Biochemist: The target is a bacterial SDR family NAD(P)-dependent oxidoreductase.

Target sequence: MKTIFITGASRGFGKLWVEALLKRGDNVAATSRTIAAYKDLTEQYPTQFLPIQLDITDKKAVTEAVNNAHRHFGSLDVVINNAGYGLFGAIEEAGEQETKDIFEANVFGTLWVTQAALPIFRAQKSGHIIQLSSVLGVWTLPGQTSAN

Starting minibinder: SPTVVRLPMFVDDLLVEIIVAIKKGEIVTKTVKVDGFTVNVRARFEGNNIIAHTVITSDDPDDDFRLEIDWLITV

Backbone model:
């Protein structure tokens, strides 16, 4: 049994991960800007699952969310930074400045989660961070998407 | 330790260098020392994704701190 904190897991790949972890018997704290998509999981796993409404770009809120999950379950074993996974698609459709703003917001949100977890991991003498990213699309400017 | 909090930012910089240069079929390993910690990064393609596994340990033999950072990078 492990305690997992995962960001942006209300749909897609992240939601599949949450479902698998809960079925395995793990504790899961999962964030989203809206928590309506977590209703079924909250009802099905009332003691194992902690839904957290979170704007990942708000450093203070991120720190509070990570600490909340740690206090709620009594430990924190794994952090999965999933919130930035959709950034790749935005590059193809967004302007250059908009793309930079989206990238910076998602990178800082991931950084804030990691920074909040590290003191906990240091006290435990262990931790595991899983980063999900689509970084190659981010390194190309809008209108220069021939590389993949 | 304030130093431990900064290590993931350093790892991200190493990963950017690796990701730009890595080729399919290649395993890239880099080891660096930062402020009394050893950072080891091992990266390769898994299909069309890049998998990077990072292990951070203390250089102090009396400190058994261990942090793993795994990246799954869709390309």
């Amino acid at each position: 049994m492990k305690t997992i904190f995962i960001t942006g897991a209300s749909r897609g790949f992240g939601k599949l991960w949450v479902e698998a972890l809960l079925k395995r018997g793990d504790n899961v704290a999962a964030t989203s800007r809206t928590i309506a998509a977590y209703k079924d999981l909250t009802e099905q796993y009332p003691t194992q699952f902690l839904p957290i409404q979170l704007d990942i770009t708000d450093k203070k809120a991120v720190t509070e969310a990570v600490n909340n999950a740690h206090r709620h379950f009594g430990s924190l074993d794994v952090v999965i930074n999933n919130a930035g996974y959709g950034l790749f698609g935005a590059i193809e459709e967004a302007g250059e400045q908009e793309t930079k703003d989206i990238f910076e917001a998602n990178v800082f949100g991931t950084l804030w989660v990691t920074q909040a977890a590290l003191p906990i991991f240091r006290a435990q003498k262990s931790g595991h961070i899983i980063q999900l990213s689509s970084v190659l699309g981010v390194w190309t400017l809008p209108g220069q998407t021939s590389a993949n | 330790s304030p130093t431990v909090v900064r290590l993931p930012m350093f790892v991200d910089d190493l990963l950017v260098e690796i990701i730009v240069a890595i080729k399919k079929g290649e395993i890239v390993t880099k080891t660096v020392k930062v402020d009394g910690f050893t950072v080891n990064v091992r990266a390769r393609f898994e299909g069309n994704n890049i998998i990077a596994h990072t292990v951070i340990t203390s250089d102090d033999p009396d400190d058994d701190f261990r942090l793993e950072i795994d990246w799954l990078i869709t390309v």

Structural biologist: All structures and binding effects here are computed, not measured.

Biochemist: With S1T, F65I and E68A, would you expect a stronger or weaker binder?

Structural biologist: Far weaker, with no reliable pose predicted, so we keep the starting sequence. Binder F65 rests against target R122 and K125, while E68 pairs with a target strand and lies against H128. S1 has no stable contact. Trimming the two interface side chains may remove needed packing, but their effects aren't separable.

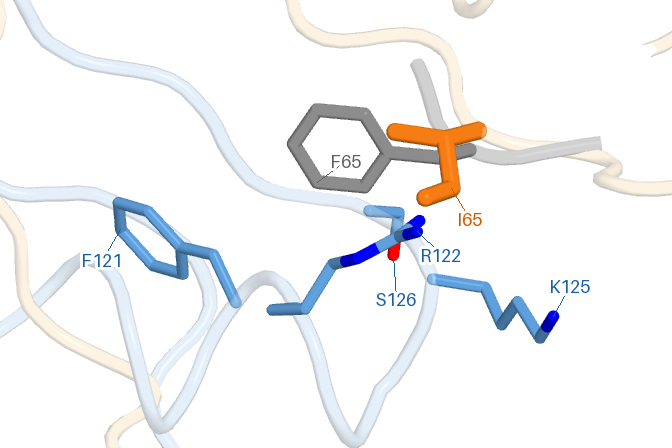
F65I overlaid on the earlier pose near target F121, R122 and K125, with the old side chain gray, the new orange and target residues blue. Each close-up shows one of several predicted models, with close polar atoms joined by dashes; some don't hold up in repeat predictions, and the text doesn't count them.

Biochemist: Up, down or flat: what does D63A do to predicted binding?

Structural biologist: Sharply down, and it is dropped. Binder D63 forms salt bridges with target R122 and K125. Alanine cannot, and no dependable pose remains, suggesting that this charge pairing anchors the starting design.

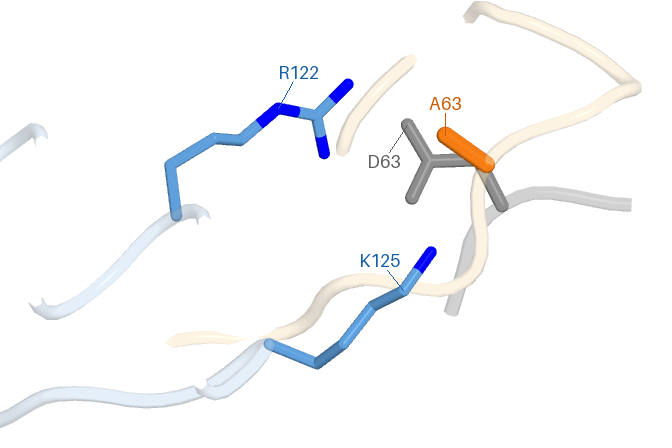
D63A overlaid on the earlier pose beside target R122 and K125.

Biochemist: Weaker or stronger with R66E and L67G?

Structural biologist: Predicted far weaker, without a convincing pose, so neither stays. Binder R66 makes backbone hydrogen bonds to target K125 and G127, and L67 nestles against F121, G127 and I129. Glycine removes that hydrophobic side chain and could loosen the strand, though the charge reversal may contribute.

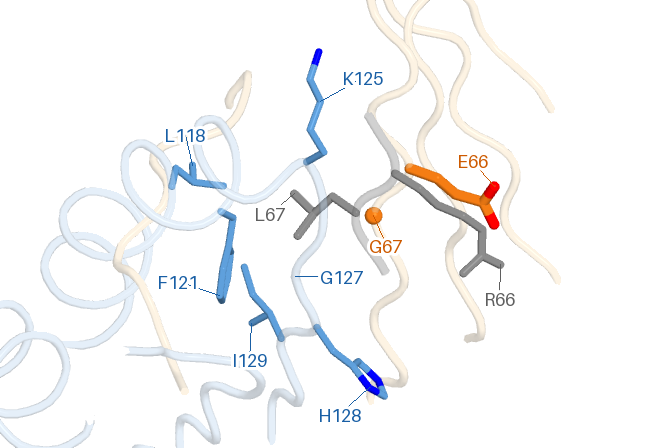
R66E and L67G overlaid on the earlier pose near target F121, K125, G127 and I129.

Biochemist: True or false: L72F strengthens predicted binding.

Structural biologist: True, and this mutant becomes the parent sequence. Binder residue 72 keeps its backbone bonds to target Q131 and S133. Leucine packs against L132, whereas phenylalanine also reaches I130, probably covering more of the strand's hydrophobic face.

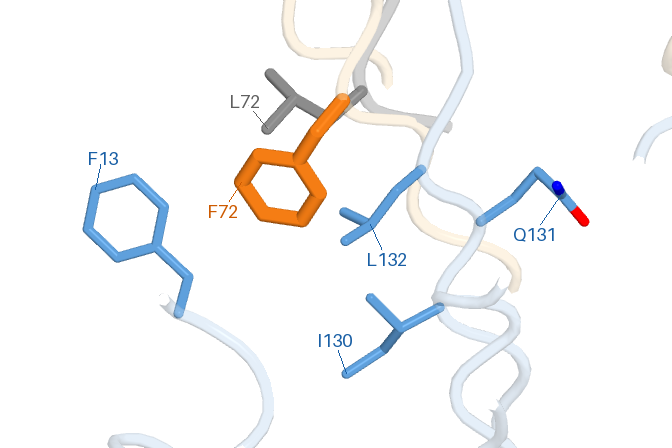
L72F beside target I130, Q131 and L132.

Biochemist: Do V16Q and I69V improve affinity?

Structural biologist: No, predicted affinity is steady, and the parent sequence stands. Binder Q16 gains contact with target W139, while the smaller V69 still meets I129 as isoleucine does. The added contact brings no net benefit in this pairing.

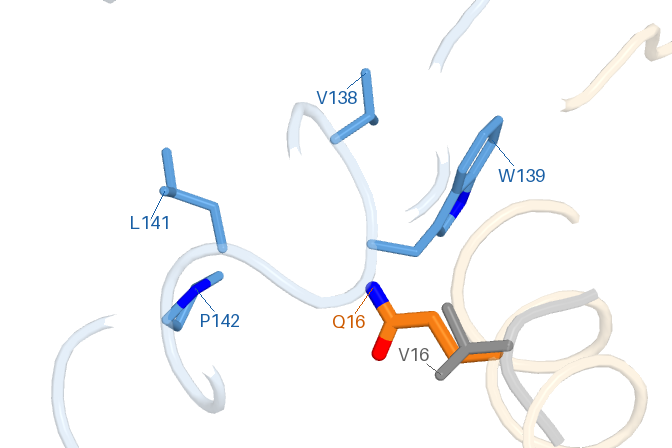
V16Q near target V138, W139 and L141.

Biochemist: Can D64E with F72H be regarded as beneficial?

Structural biologist: No, the pair is predicted to be detrimental and is discarded. Either acid at binder position 64 only grazes target K125. H72 keeps the backbone bonds but loses the packing against I130 and L132, although binder I19 gains target W139 and F65 gains F121. The more polar ring probably suits that hydrophobic patch poorly.

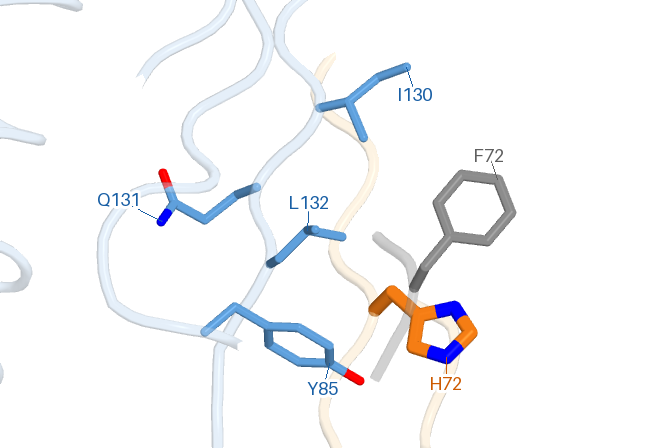
F72H beside target I130, Q131 and L132.

Biochemist: Would A21E and T74I make a stronger or weaker binder?

Structural biologist: Stronger, by prediction, giving a new parent sequence. Binder position 21 has no lasting contact either way. T74 offers a backbone bond to target S133; I74 adds one to V135 and packs against Y85 and S134. The pose shifts: binder F10 settles onto target L111, Q115 and L118, while V4 leaves R122 and P8 leaves T114 and L118. Isoleucine's nonpolar bulk is a plausible cause, though it isn't isolated.

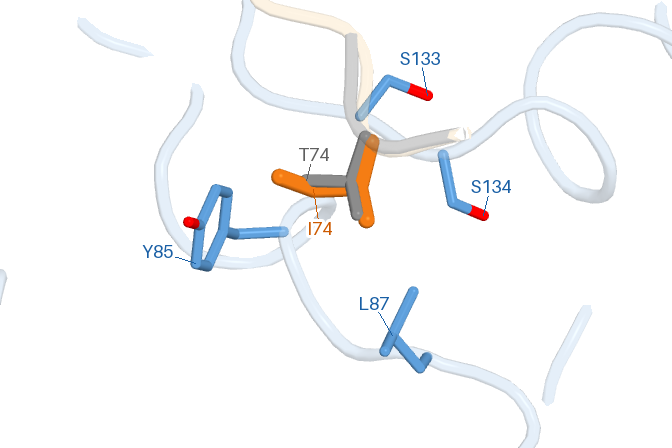
T74I near target Y85, S133 and S134.

Biochemist: Up, down or flat for V4L, D13R and E68L?

Structural biologist: Predicted binding goes down, so they are left behind. Binder L4 newly reaches target L118, position 13 stays unengaged, and L68 keeps glutamate's backbone bonds and H128 contact. The pose moves, returning binder P8 to target T114 and L118 and pulling F10 off the helix, which may explain the decline.

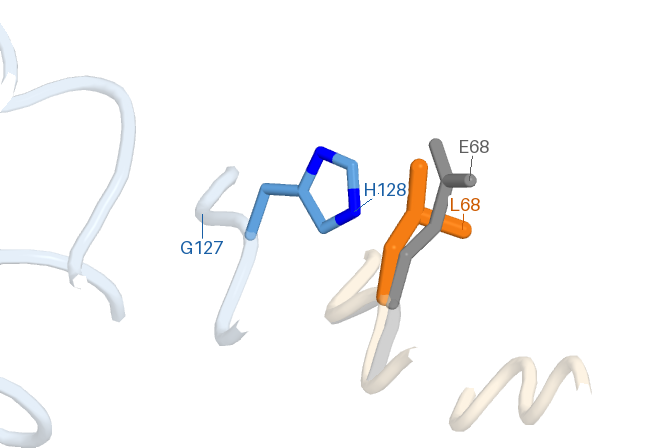
E68L beside target G127 and H128.

Biochemist: Weaker or stronger with V5A?

Structural biologist: Neither, in the prediction, so valine stays. Binder V5 only brushes target V138, and alanine's loss of that marginal contact seems to cost nothing.

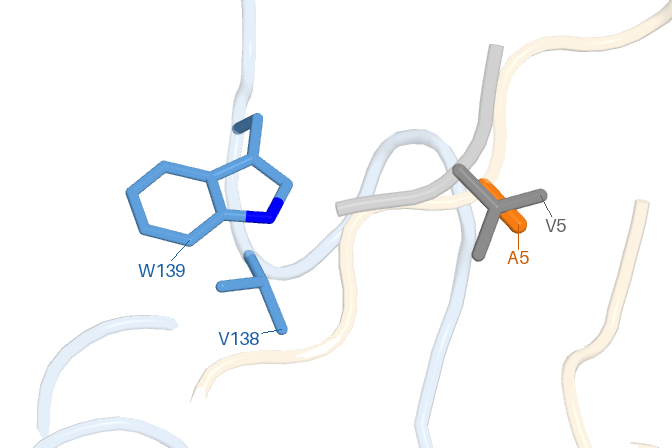
V5A near target V138 and W139.

Biochemist: True or false: V4A with F72I strengthens predicted binding.

Structural biologist: False; it is essentially unchanged, as is the parent sequence. Binder position 4 has no stable contact in either form. I72 retains the backbone bonds but loses the packing on target I130 and L132. The contacts don't explain why that is tolerated, but an aromatic ring appears dispensable here.

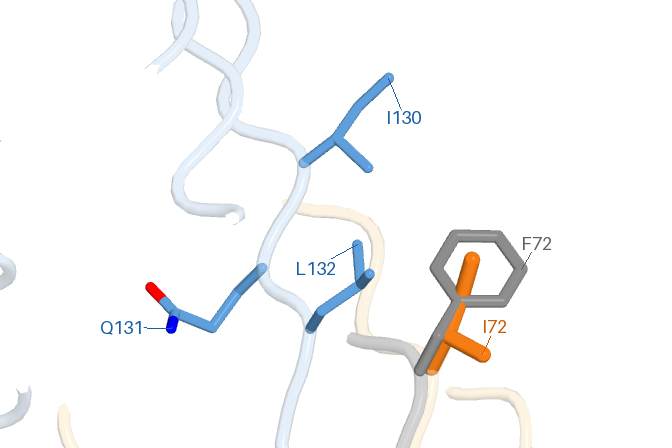
F72I beside target I130, Q131 and L132.

Biochemist: Does I19R improve affinity?

Structural biologist: No, computed affinity holds level, and it isn't adopted. Neither side chain at this binder strand position engages the target consistently, so the new charge has no evident partner.

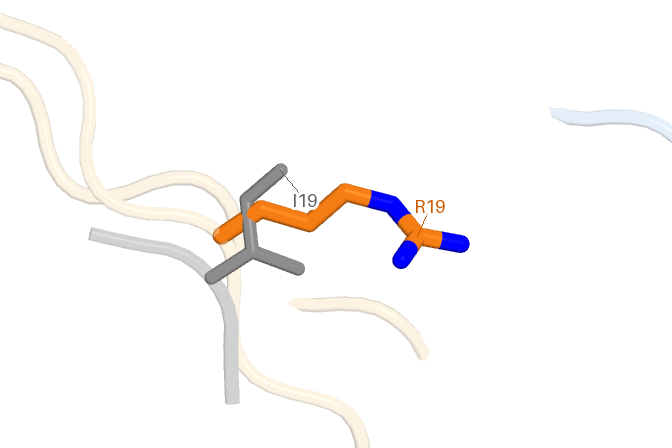
I19R, with no target residue close enough to be drawn.

Biochemist: Are S1E, R6P and K23R beneficial together?

Structural biologist: No, they are predicted to be inconsequential, and we keep the parent sequence. Binder positions 1 and 23 stay off the interface. Proline at 6 trades arginine's contact with target W139 for V138, and binder F72 slips off target I130, with no net effect.

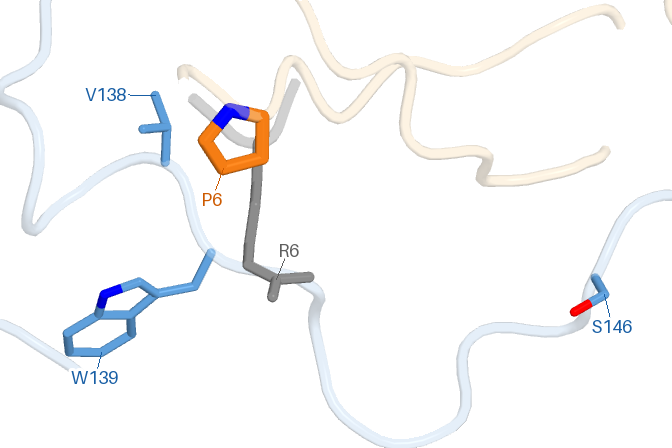
R6P near target V138 and W139.

Biochemist: Would you expect stronger or weaker binding from R6P, I19R and D35N?

Structural biologist: Stronger in the model, and this becomes the parent sequence. Binder P6 lies against target W139, as arginine does; proline rings often stack well on tryptophan. R19 now just reaches target A147, and position 35 stays unengaged. These contacts don't explain the gain. R6P and I19R each appeared in a neutral mutant, so D35N or the combination may matter.

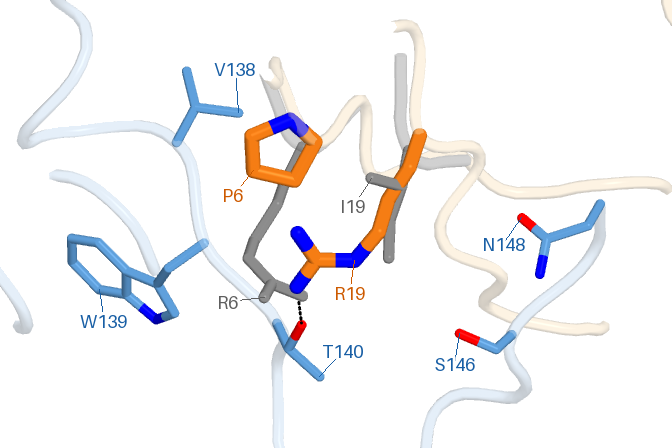
R6P and I19R near target V138, W139 and S146.

Biochemist: Up, down or flat for the reversions R19I and F72L?

Structural biologist: Far down in predicted binding, so both are rejected. Binder I19 packs against target V135 and V138 instead of grazing A147, while L72 keeps its backbone bonds but loses I130 and L132. The pose shifts, adding contacts for binder V16, W71 and I73 but taking F10 off target Q115 and L118. The new contacts apparently cannot replace those lost.

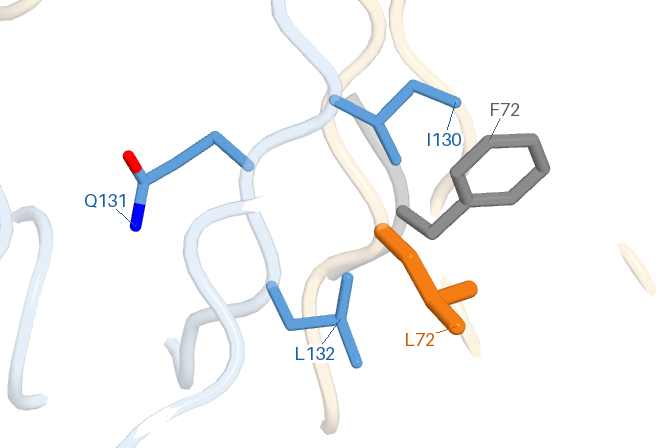
F72L beside target I130, Q131 and L132.

Biochemist: Weaker or stronger with P8A, E17L and I73F?

Structural biologist: Predicted much weaker, and none is kept. Binder position 8 loses target V138, and 17 loses its faint touch on W139. F73 meets target S133 and L136 instead of S134 and V135. Binder D63 gains a salt bridge to target K125, but F10 again leaves Q115 and L118. The bulkier ring may force this shift, though losing the proline could too.

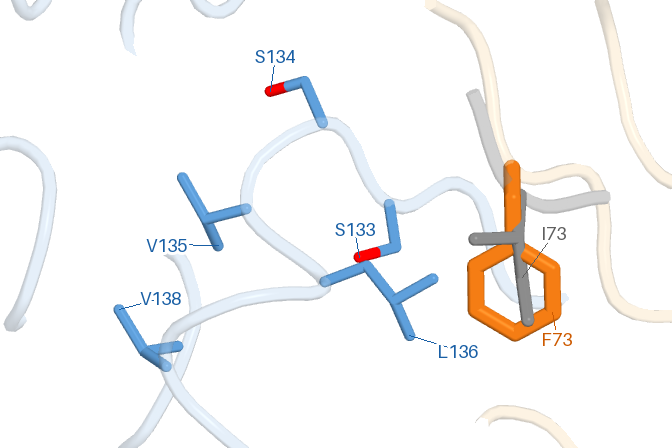
I73F among target S133, S134, V135 and L136.

Biochemist: True or false: V32I strengthens predicted binding.

Structural biologist: False; it is about the same, so valine remains. Binder V32 has no steady contact, and isoleucine only skims target A147, probably too lightly to matter.

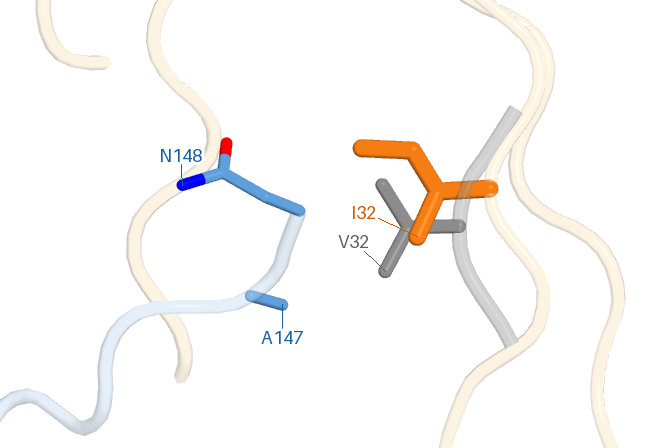
V32I near target A147 and N148.

Biochemist: Which design is best overall?

Structural biologist: The one carrying R6P, I19R, A21E, D35N, L72F and T74I. It is predicted to bind far better than the start, with a confidently modelled interface.

Final sequence: SPTVVPLPMFVDDLLVEIRVEIKKGEIVTKTVKVNGFTVNVRARFEGNNIIAHTVITSDDPDDDFRLEIDWFIIV

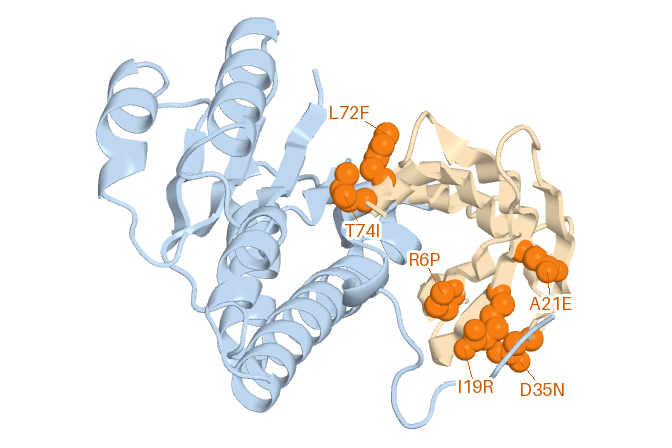
The final complex, with the target pale blue, the binder pale orange and side chains that differ from the start as orange spheres.

Biochemist: What does this target want from a binder?

Structural biologist: The predictions favor a strand, binder residues 66 to 74, whose backbone pairs along target K125 to V135. It carries hydrophobic side chains: L67 against target F121 and I129, residue 69 against I129, F72 over I130 and L132, I73 against V135, and I74 against Y85. Isoleucine also appears acceptable at 72, whereas mutants with leucine or histidine there fare worse.

In the preceding binder loop, they favor aromatic F65 against target F121, R122 and K125, plus an acid facing K125: D63 at the start, D64 in the final design. Binder F10 covers the target helix at T114, Q115 and L118, while P6 and P8 meet W139 and V138.

They argue against stripping the loop's salt bridge and, more tentatively because those substitutions came in groups, against shrinking binder residues 65 or 67, enlarging 73, or changes that pull F10 off the helix.